# Editing a minibinder against a starfish fatty acid-binding protein

The target is the liver-like fatty acid-binding protein from Asteroidea.

Target sequence: MAQFNGKYKLDPDNSQNLEEFMKALGVSEEMRKIGSSVVPEVTIETADGKHFKMTTVTTYTTVVVEFNLGEEQEITTADGRKTKNVYTLDGTTLKHVETPADGNGPTATYNRTLNAAGDIEMVMTTGSVVAKRLYKKL

Starting binder: GLSEEELIEYAKRLVLAAFSFANGNPEVRYEVPRDFLEEIAEDYLEHFDPGLDPEENLLKAIARVMERRERRRQ

The predicted pose of the binder on its target:
């Protein structure tokens, strides 16, 4: 099922609590400034509703993530953290759980829910901190 | 100190990590234009502050280069 298929652009004026989320993950002030300053465009593609490709483009980067629902994958982040990542689908919510591979450090979730307008509301959590960002359907 | 190539690789890792935290995309496959990374390395060397560690120096260089490029696109 292809309900998420399409192209989306971050609405830079519709973020809530992003600073607190990144602080809770231990992200430095300069890194928070860098990460919050871009307006990415995300393309989501799936042919079978189980294998997904997400392409995120900014002025400075192109990042491609591919995953199969329910399948754990281990990724070493650019800053050297080993994380375990699982994506699942719960109705209109594509859930993503990122945990430290060695059990040390915070768990983060990035849950993407399609709303009635076809936009993606991303809810980001770590511990008790909840942040939200909106990706408008193009 | 760090060679130019080591600075370029470190800058690439910091840029990708910063965007990952804000956007929830682990870095499986990626492209970062080399001219952007080279400008960061040049800015780092030009504005190096020995009172800061190399990572903080690089983060500040990344922020300055992004701000400069954004102004040029206006």
């Amino acid at each position: 099922m292809a309900q998420f298929n399409g192209k989306y652009k971050l609405d830079p004026d519709n973020s809530q609590n992003l600073e607190e989320f990144m602080k809770a993950l231990g992200v430095s002030e300069e890194m928070r400034k860098i990460g919050s300053s871009v307006v990415p465009e995300v393309t989501i593609e799936t042919a079978d509703g189980k294998h997904f490709k997400m392409t995120t483009v900014t002025t400075y980067t192109t990042v491609v993530v591919e995953f199969n629902l329910g399948e754990e994958q281990e990724i070493t982040t650019a800053d050297g953290r080993k994380t375990k990542n699982v994506y699942t689908l719960d109705g209109t919510t594509l859930k993503h759980v990122e945990t430290p591979a060695d059990g040390n450090g915070p768990t983060a979730t990035y849950n993407r829910t399609l709303n009635a307008a076809g936009d993606i509301e991303m809810v980001m959590t770590t511990g008790s901190v909840v942040a939200k960002r909106l990706y408008k359907k193009l | 100190g760090l060679s130019e190539e080591e600075l370029i690789e470190y800058a690439k890792r910091l840029v990708l990590a910063a965007f990952s935290f804000a956007n929830g995309n682990p870095e499986v496959r990626y492209e970062v234009p080399r001219d952007f990374l080279e400008e960061i390395a040049e800015d780092y060397l030009e504005h190096f502050d020995p009172g800061l560690d190399p990572e903080e120096n690089l983060l500040k260089a990344i922020a300055r280069v992004m701000e400069r490029r954004e102004r040029r696109r206006q």

All structures and binding effects here are computed predictions that await experimental testing.

## F36Y

Q: What happens to binding in the F36Y mutant?

A: It likely drops sharply, so the starting design remains the running best. In the binder's second helix, either ring rests against target Y60. However, binder F19 trades target I34, G35 and Y60 for T56 and V63, suggesting that the added hydroxyl disturbs neighboring hydrophobic packing.

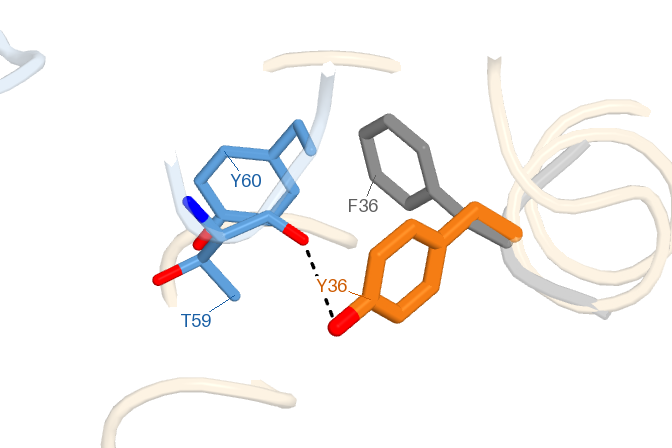
F36Y beside target T59 and Y60, with the old side chain gray, the new one orange and target residues blue. These views use one predicted model apiece and draw its polar contacts as dashes; a bond that most other predictions lack is treated as absent in the text.

## R29M

Q: Give a verdict on R29M: tighter, looser, or same binding?

A: Looser, by prediction. Methionine keeps the binder strand's backbone hydrogen bond to target V64 but loses the packing there and the salt bridge to E66. Those losses apparently outweigh removing a positive charge near target K53.

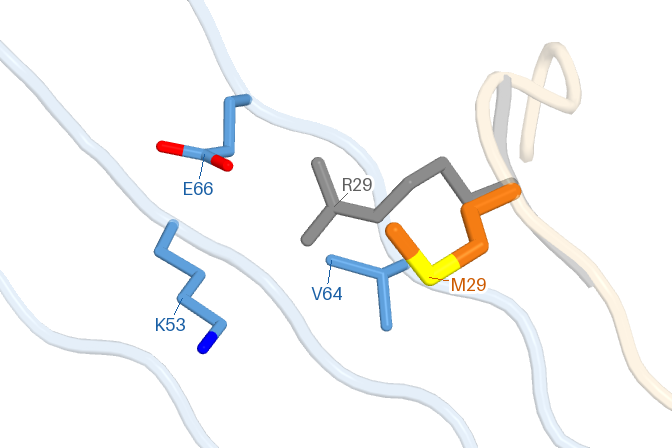
R29M with target K53, V64 and E66.

## N23H/L59E

Q: Is N23H/L59E deleterious to binding of the target?

A: No, it is predicted to be neutral, and neither edit is kept. Binder H23 retains the hydrogen bond to target R133, adds one to the G35 backbone and lies against V38 and P40. Binder E59 adds a hydrogen bond to target S28. The contacts do not explain why these gains bring no benefit.

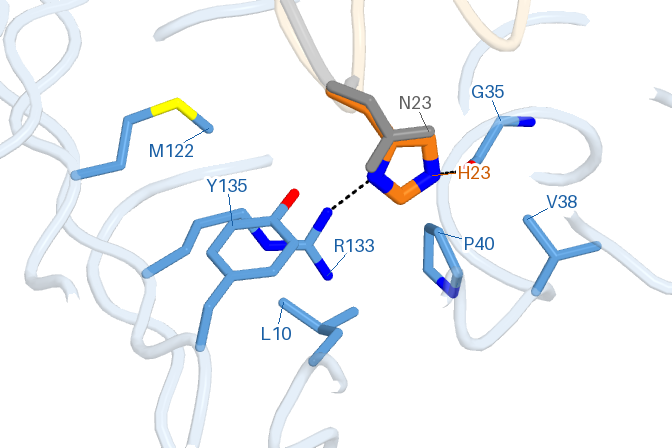
N23H among target G35, V38, P40 and R133.

## P33V

Q: What happens to binding with P33V?

A: It likely falls steeply, and the mutant cannot be placed reliably on the target. Binder P33 only grazes target Y60, so its value may lie in stiffening the loop between the strand and second helix.

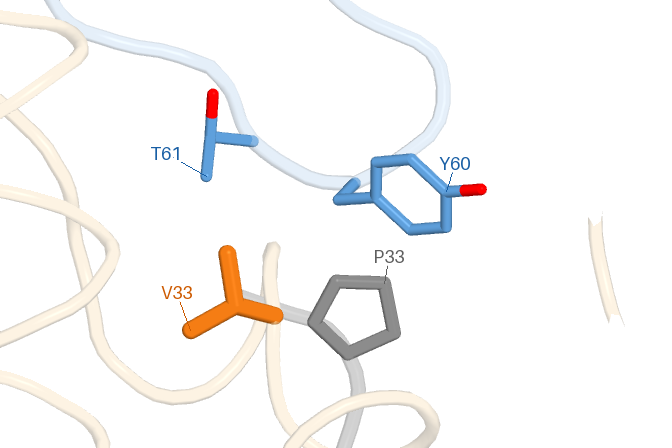
P33V laid onto the earlier pose, near target Y60 and T61.

## E31H/F36P

Q: Is binding tighter, looser, or the same with E31H/F36P?

A: Much looser, by prediction, with no dependable bound arrangement. Binder E31 had paired its backbone with target T62, and binder F36 had covered target Y60. Proline removes that ring and may distort the helix, though either edit could be responsible.

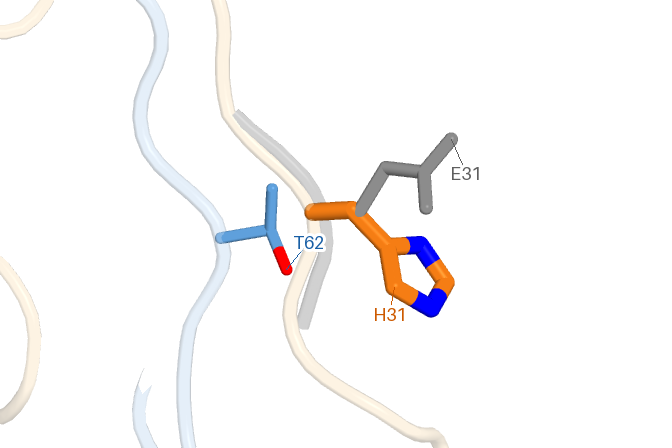
E31H beside target T62.

## R13M/N23H

Q: Is R13M/N23H deleterious to binding?

A: No; it is predicted to be advantageous and becomes the running best. In the binder's first helix, M13 gives up arginine's hydrogen bond to the target A78 backbone but lies along both A78 and D79. Binder H23 again reaches target G35, V38 and P40 while holding R133. Since N23H was neutral alongside L59E, either M13 helps here or E59 masked a benefit there.

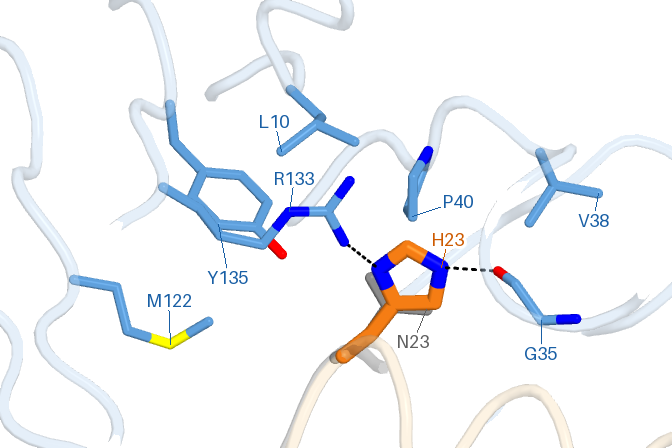
N23H with target G35, V38, P40 and R133.

## V28Q

Q: What happens to binding in the V28Q mutant?

A: It likely goes up, and the edit joins the running best. Valine touched target V65 and I75. Glutamine stays against V65 and hydrogen-bonds to the backbones of target V64 and E66, while binder E27 and Y30 gain contact with target V63 and A78, respectively. The polar side chain plausibly helps fasten the binder's strand along the target's.

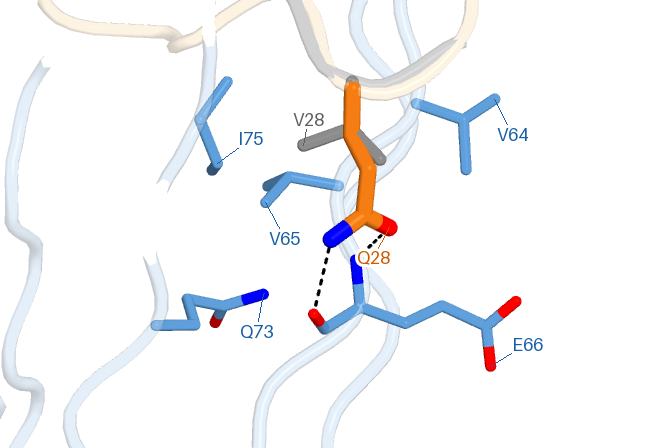
V28Q alongside target V64, V65, E66, Q73 and I75.

## A18L/R73E

Q: Give a verdict on A18L/R73E: tighter, looser, or same?

A: Much looser, as modelled. Binder L18 still meets target M31 and I34, but neighboring binder F19 loses target I34 and G35, and binder H23 loses its bond to G35. Binder position 73 scarcely reaches target T59 with either residue, so crowding by leucine seems the likelier cause.

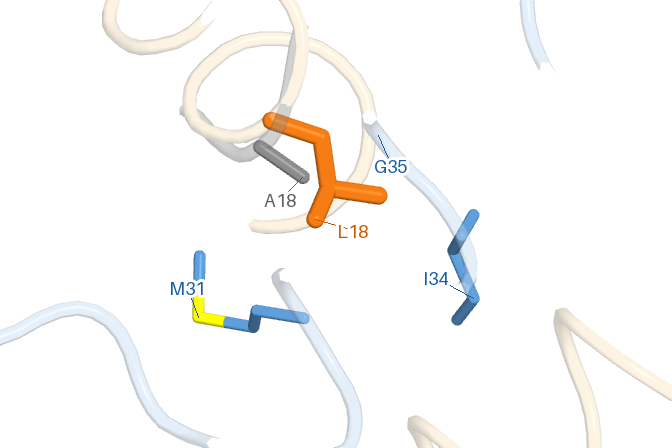
A18L against target M31, I34 and G35.

## M13H/F19K

Q: Does M13H/F19K harm binding?

A: Yes, it is predicted to be deleterious. Binder H13 bonds to the target A78 backbone but leaves D79. Binder K19 keeps target V38, T58 and T61 while losing I34, G35 and Y60. A charged, flexible chain probably fills this largely nonpolar site less well than a ring, although the edits are not separated.

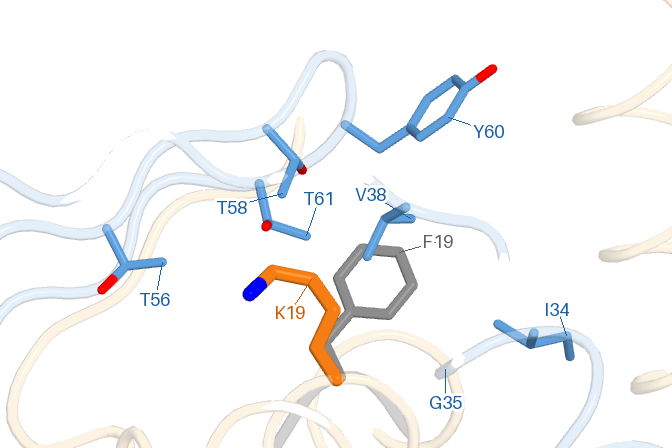
F19K amid target I34, G35, V38, T58, Y60 and T61.

## N25Q/M66L

Q: What does N25Q/M66L do to binding?

A: It likely lowers it. In the binder's loop, Q25 preserves the hydrogen bond and packing with target T56. In its third helix, L66 still touches target I34 and Y60 but loses a backbone hydrogen bond to Y60. That loss may matter, as may glutamine's extra length.

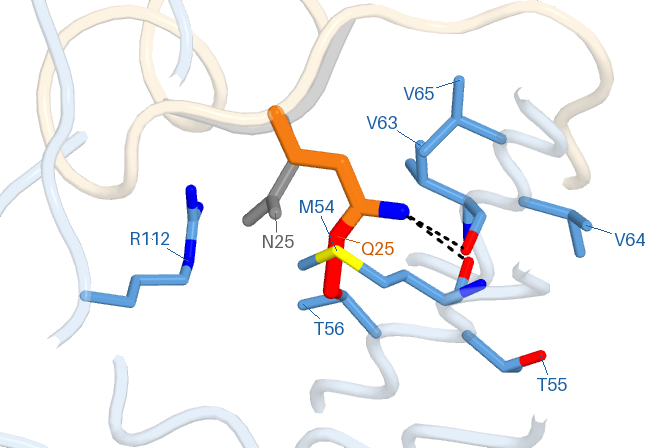
N25Q near target T56, V63 and R112.

## A17Y/M66Q

Q: Tighter, looser, or the same: how does A17Y/M66Q bind?

A: Far looser, by prediction. Binder position 17 switches from target D79 to M31 and R81, while binder F21 loses M31 and binder L16 loses target T61. Binder Q66 adds hydrogen bonds to target S37 and the I34 backbone. Tyrosine may displace its neighbors, or glutamine may be too polar for its site.

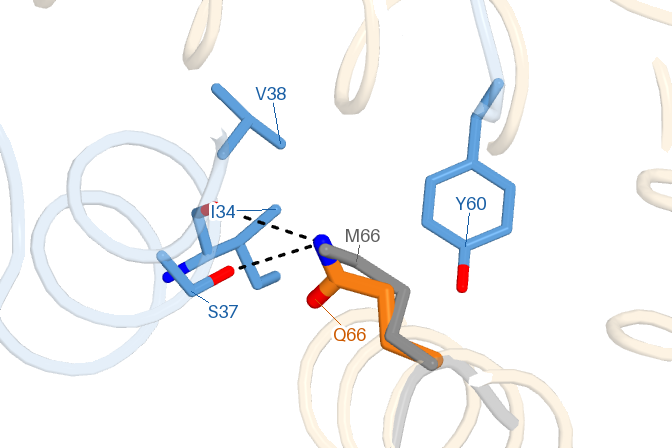
M66Q with target I34, S37, V38 and Y60.

## F19A/I62K

Q: Is F19A/I62K deleterious to binding?

A: Yes, severely so in the prediction, which yields no trustworthy complex. Alanine removes the ring nestled among target I34, V38 and Y60, and lysine puts a charge where binder I62 met I34. Both plausibly undermine the same hydrophobic patch.

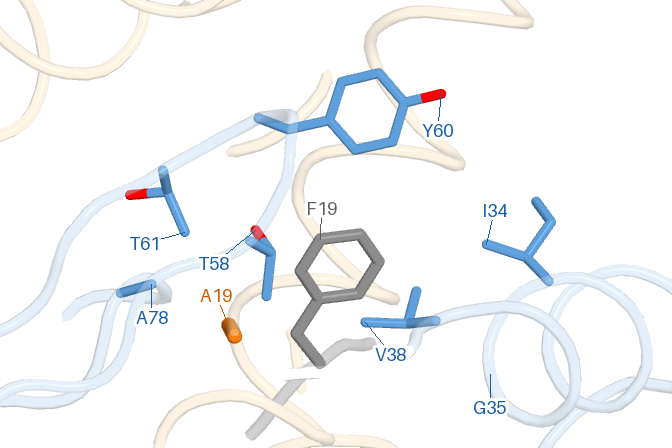
F19A among target I34, V38, T58 and Y60.

## A17Y/A18H

Q: What happens to binding in the A17Y/A18H mutant?

A: It likely goes far down. Binder Y17 stays on target D79, while binder H18 keeps target M31 but exchanges I34 for G35. Despite new hydrogen bonds elsewhere, binder M13, L16 and F19 lose target A78, T61 and I34, respectively. Every mutant enlarging these alanines has fared badly, suggesting a close fit here.

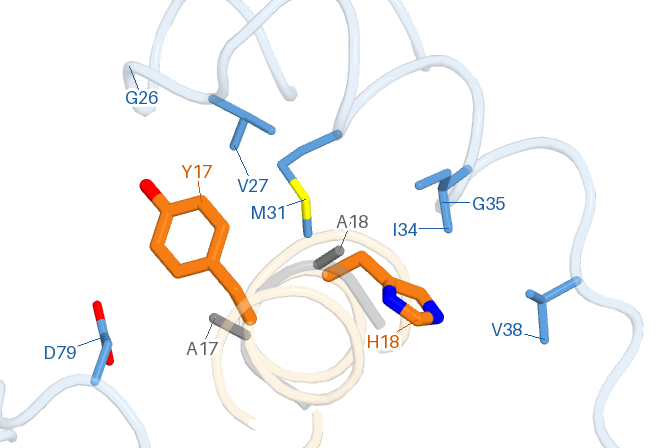
A17Y/A18H with target M31, I34, G35 and D79.

## E27Y/F36I

Q: Give a verdict on E27Y/F36I: tighter, looser, or same?

A: Looser, as computed. Binder Y27 keeps target V63 and adds packing and a hydrogen bond at A78, which binder Y30 vacates. Binder I36 still touches target Y60. The contacts offer no clear explanation, though every mutant replacing F36 has lost ground.

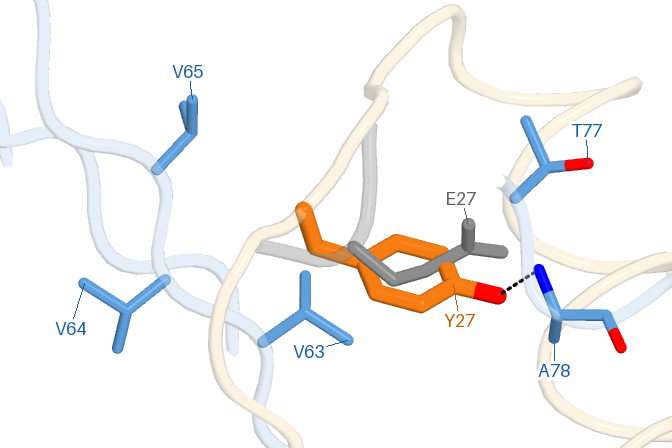
E27Y near target V63 and A78.

## L59E/A63L

Q: Is L59E/A63L deleterious to binding?

A: No; it is expected to be advantageous, and both edits enter the running best. In the binder's third helix, A63 hardly reached target E30, K33 and I34, whereas leucine settles against them. Binder E59 hydrogen-bonds to target S28, though it sits near the like-charged E30. Filling the gap at 63 may drive the gain, but neither edit appears alone.

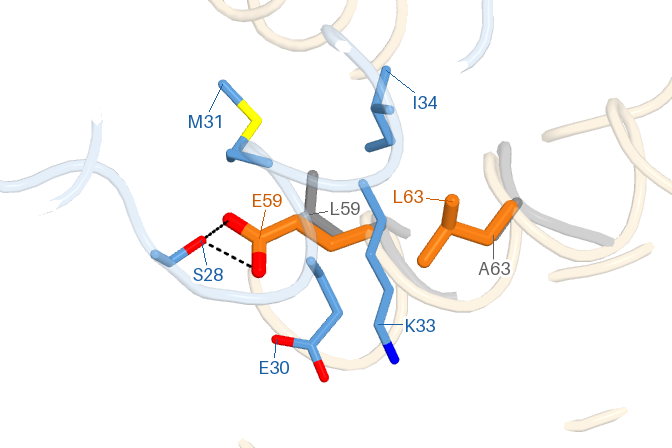
L59E/A63L against target S28, E30, M31, K33 and I34.

## G24F

Q: What happens to binding with G24F?

A: It likely falls sharply, leaving the running best unchanged. The binder loop loses its backbone hydrogen bond to target R112, and the new ring meets target A78. Binder L16 loses A78, and binder M13 and A17 lose target D79. Glycine probably allows a fit that a bulky residue cannot match.

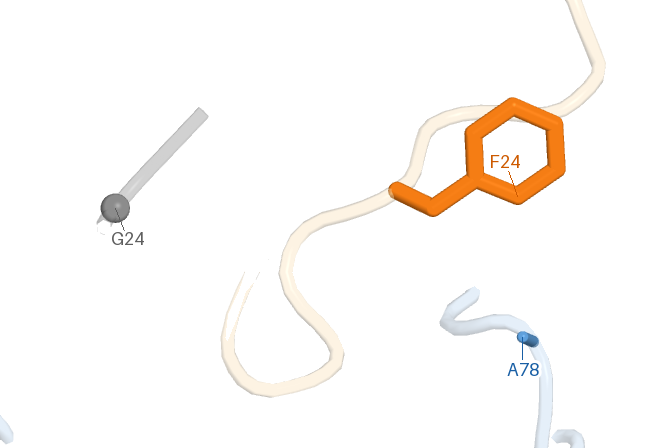
G24F near target A78, with the old binder laid onto the new pose.

## The final design: R13M/N23H/V28Q/L59E/A63L

The overall best is predicted to bind far better than the start, with a confidently modelled interface.

Final binder: GLSEEELIEYAKMLVLAAFSFAHGNPEQRYEVPRDFLEEIAEDYLEHFDPGLDPEENLEKAILRVMERRERRRQ

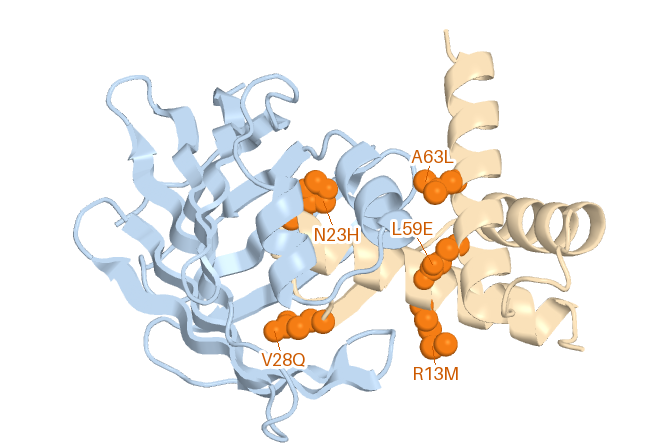
The final complex, with the target pale blue, the binder pale orange and side chains changed from the start as orange spheres.

## What this target wants

The predictions favor hydrophobic packing around target M31, I34 and Y60, supplied by phenylalanine at binder positions 19 and 36 and by I62, L63 and M66. On the binder's first helix, they favor small residues at 17 and 18, with M13 and H23 as a pair.

In the binder's loop and strand, they favor G24 bonding to target R112, N25 at target T56, glutamine at 28 for backbone hydrogen bonding, and arginine at 29 opposite target E66.

They disfavor bulk at binder positions 17, 18 and 24, charge at 19 and 62, and replacement of P33 or F36, though several of these lessons rest on paired edits. Extra hydrogen bonds do not appear to compensate for disturbed packing.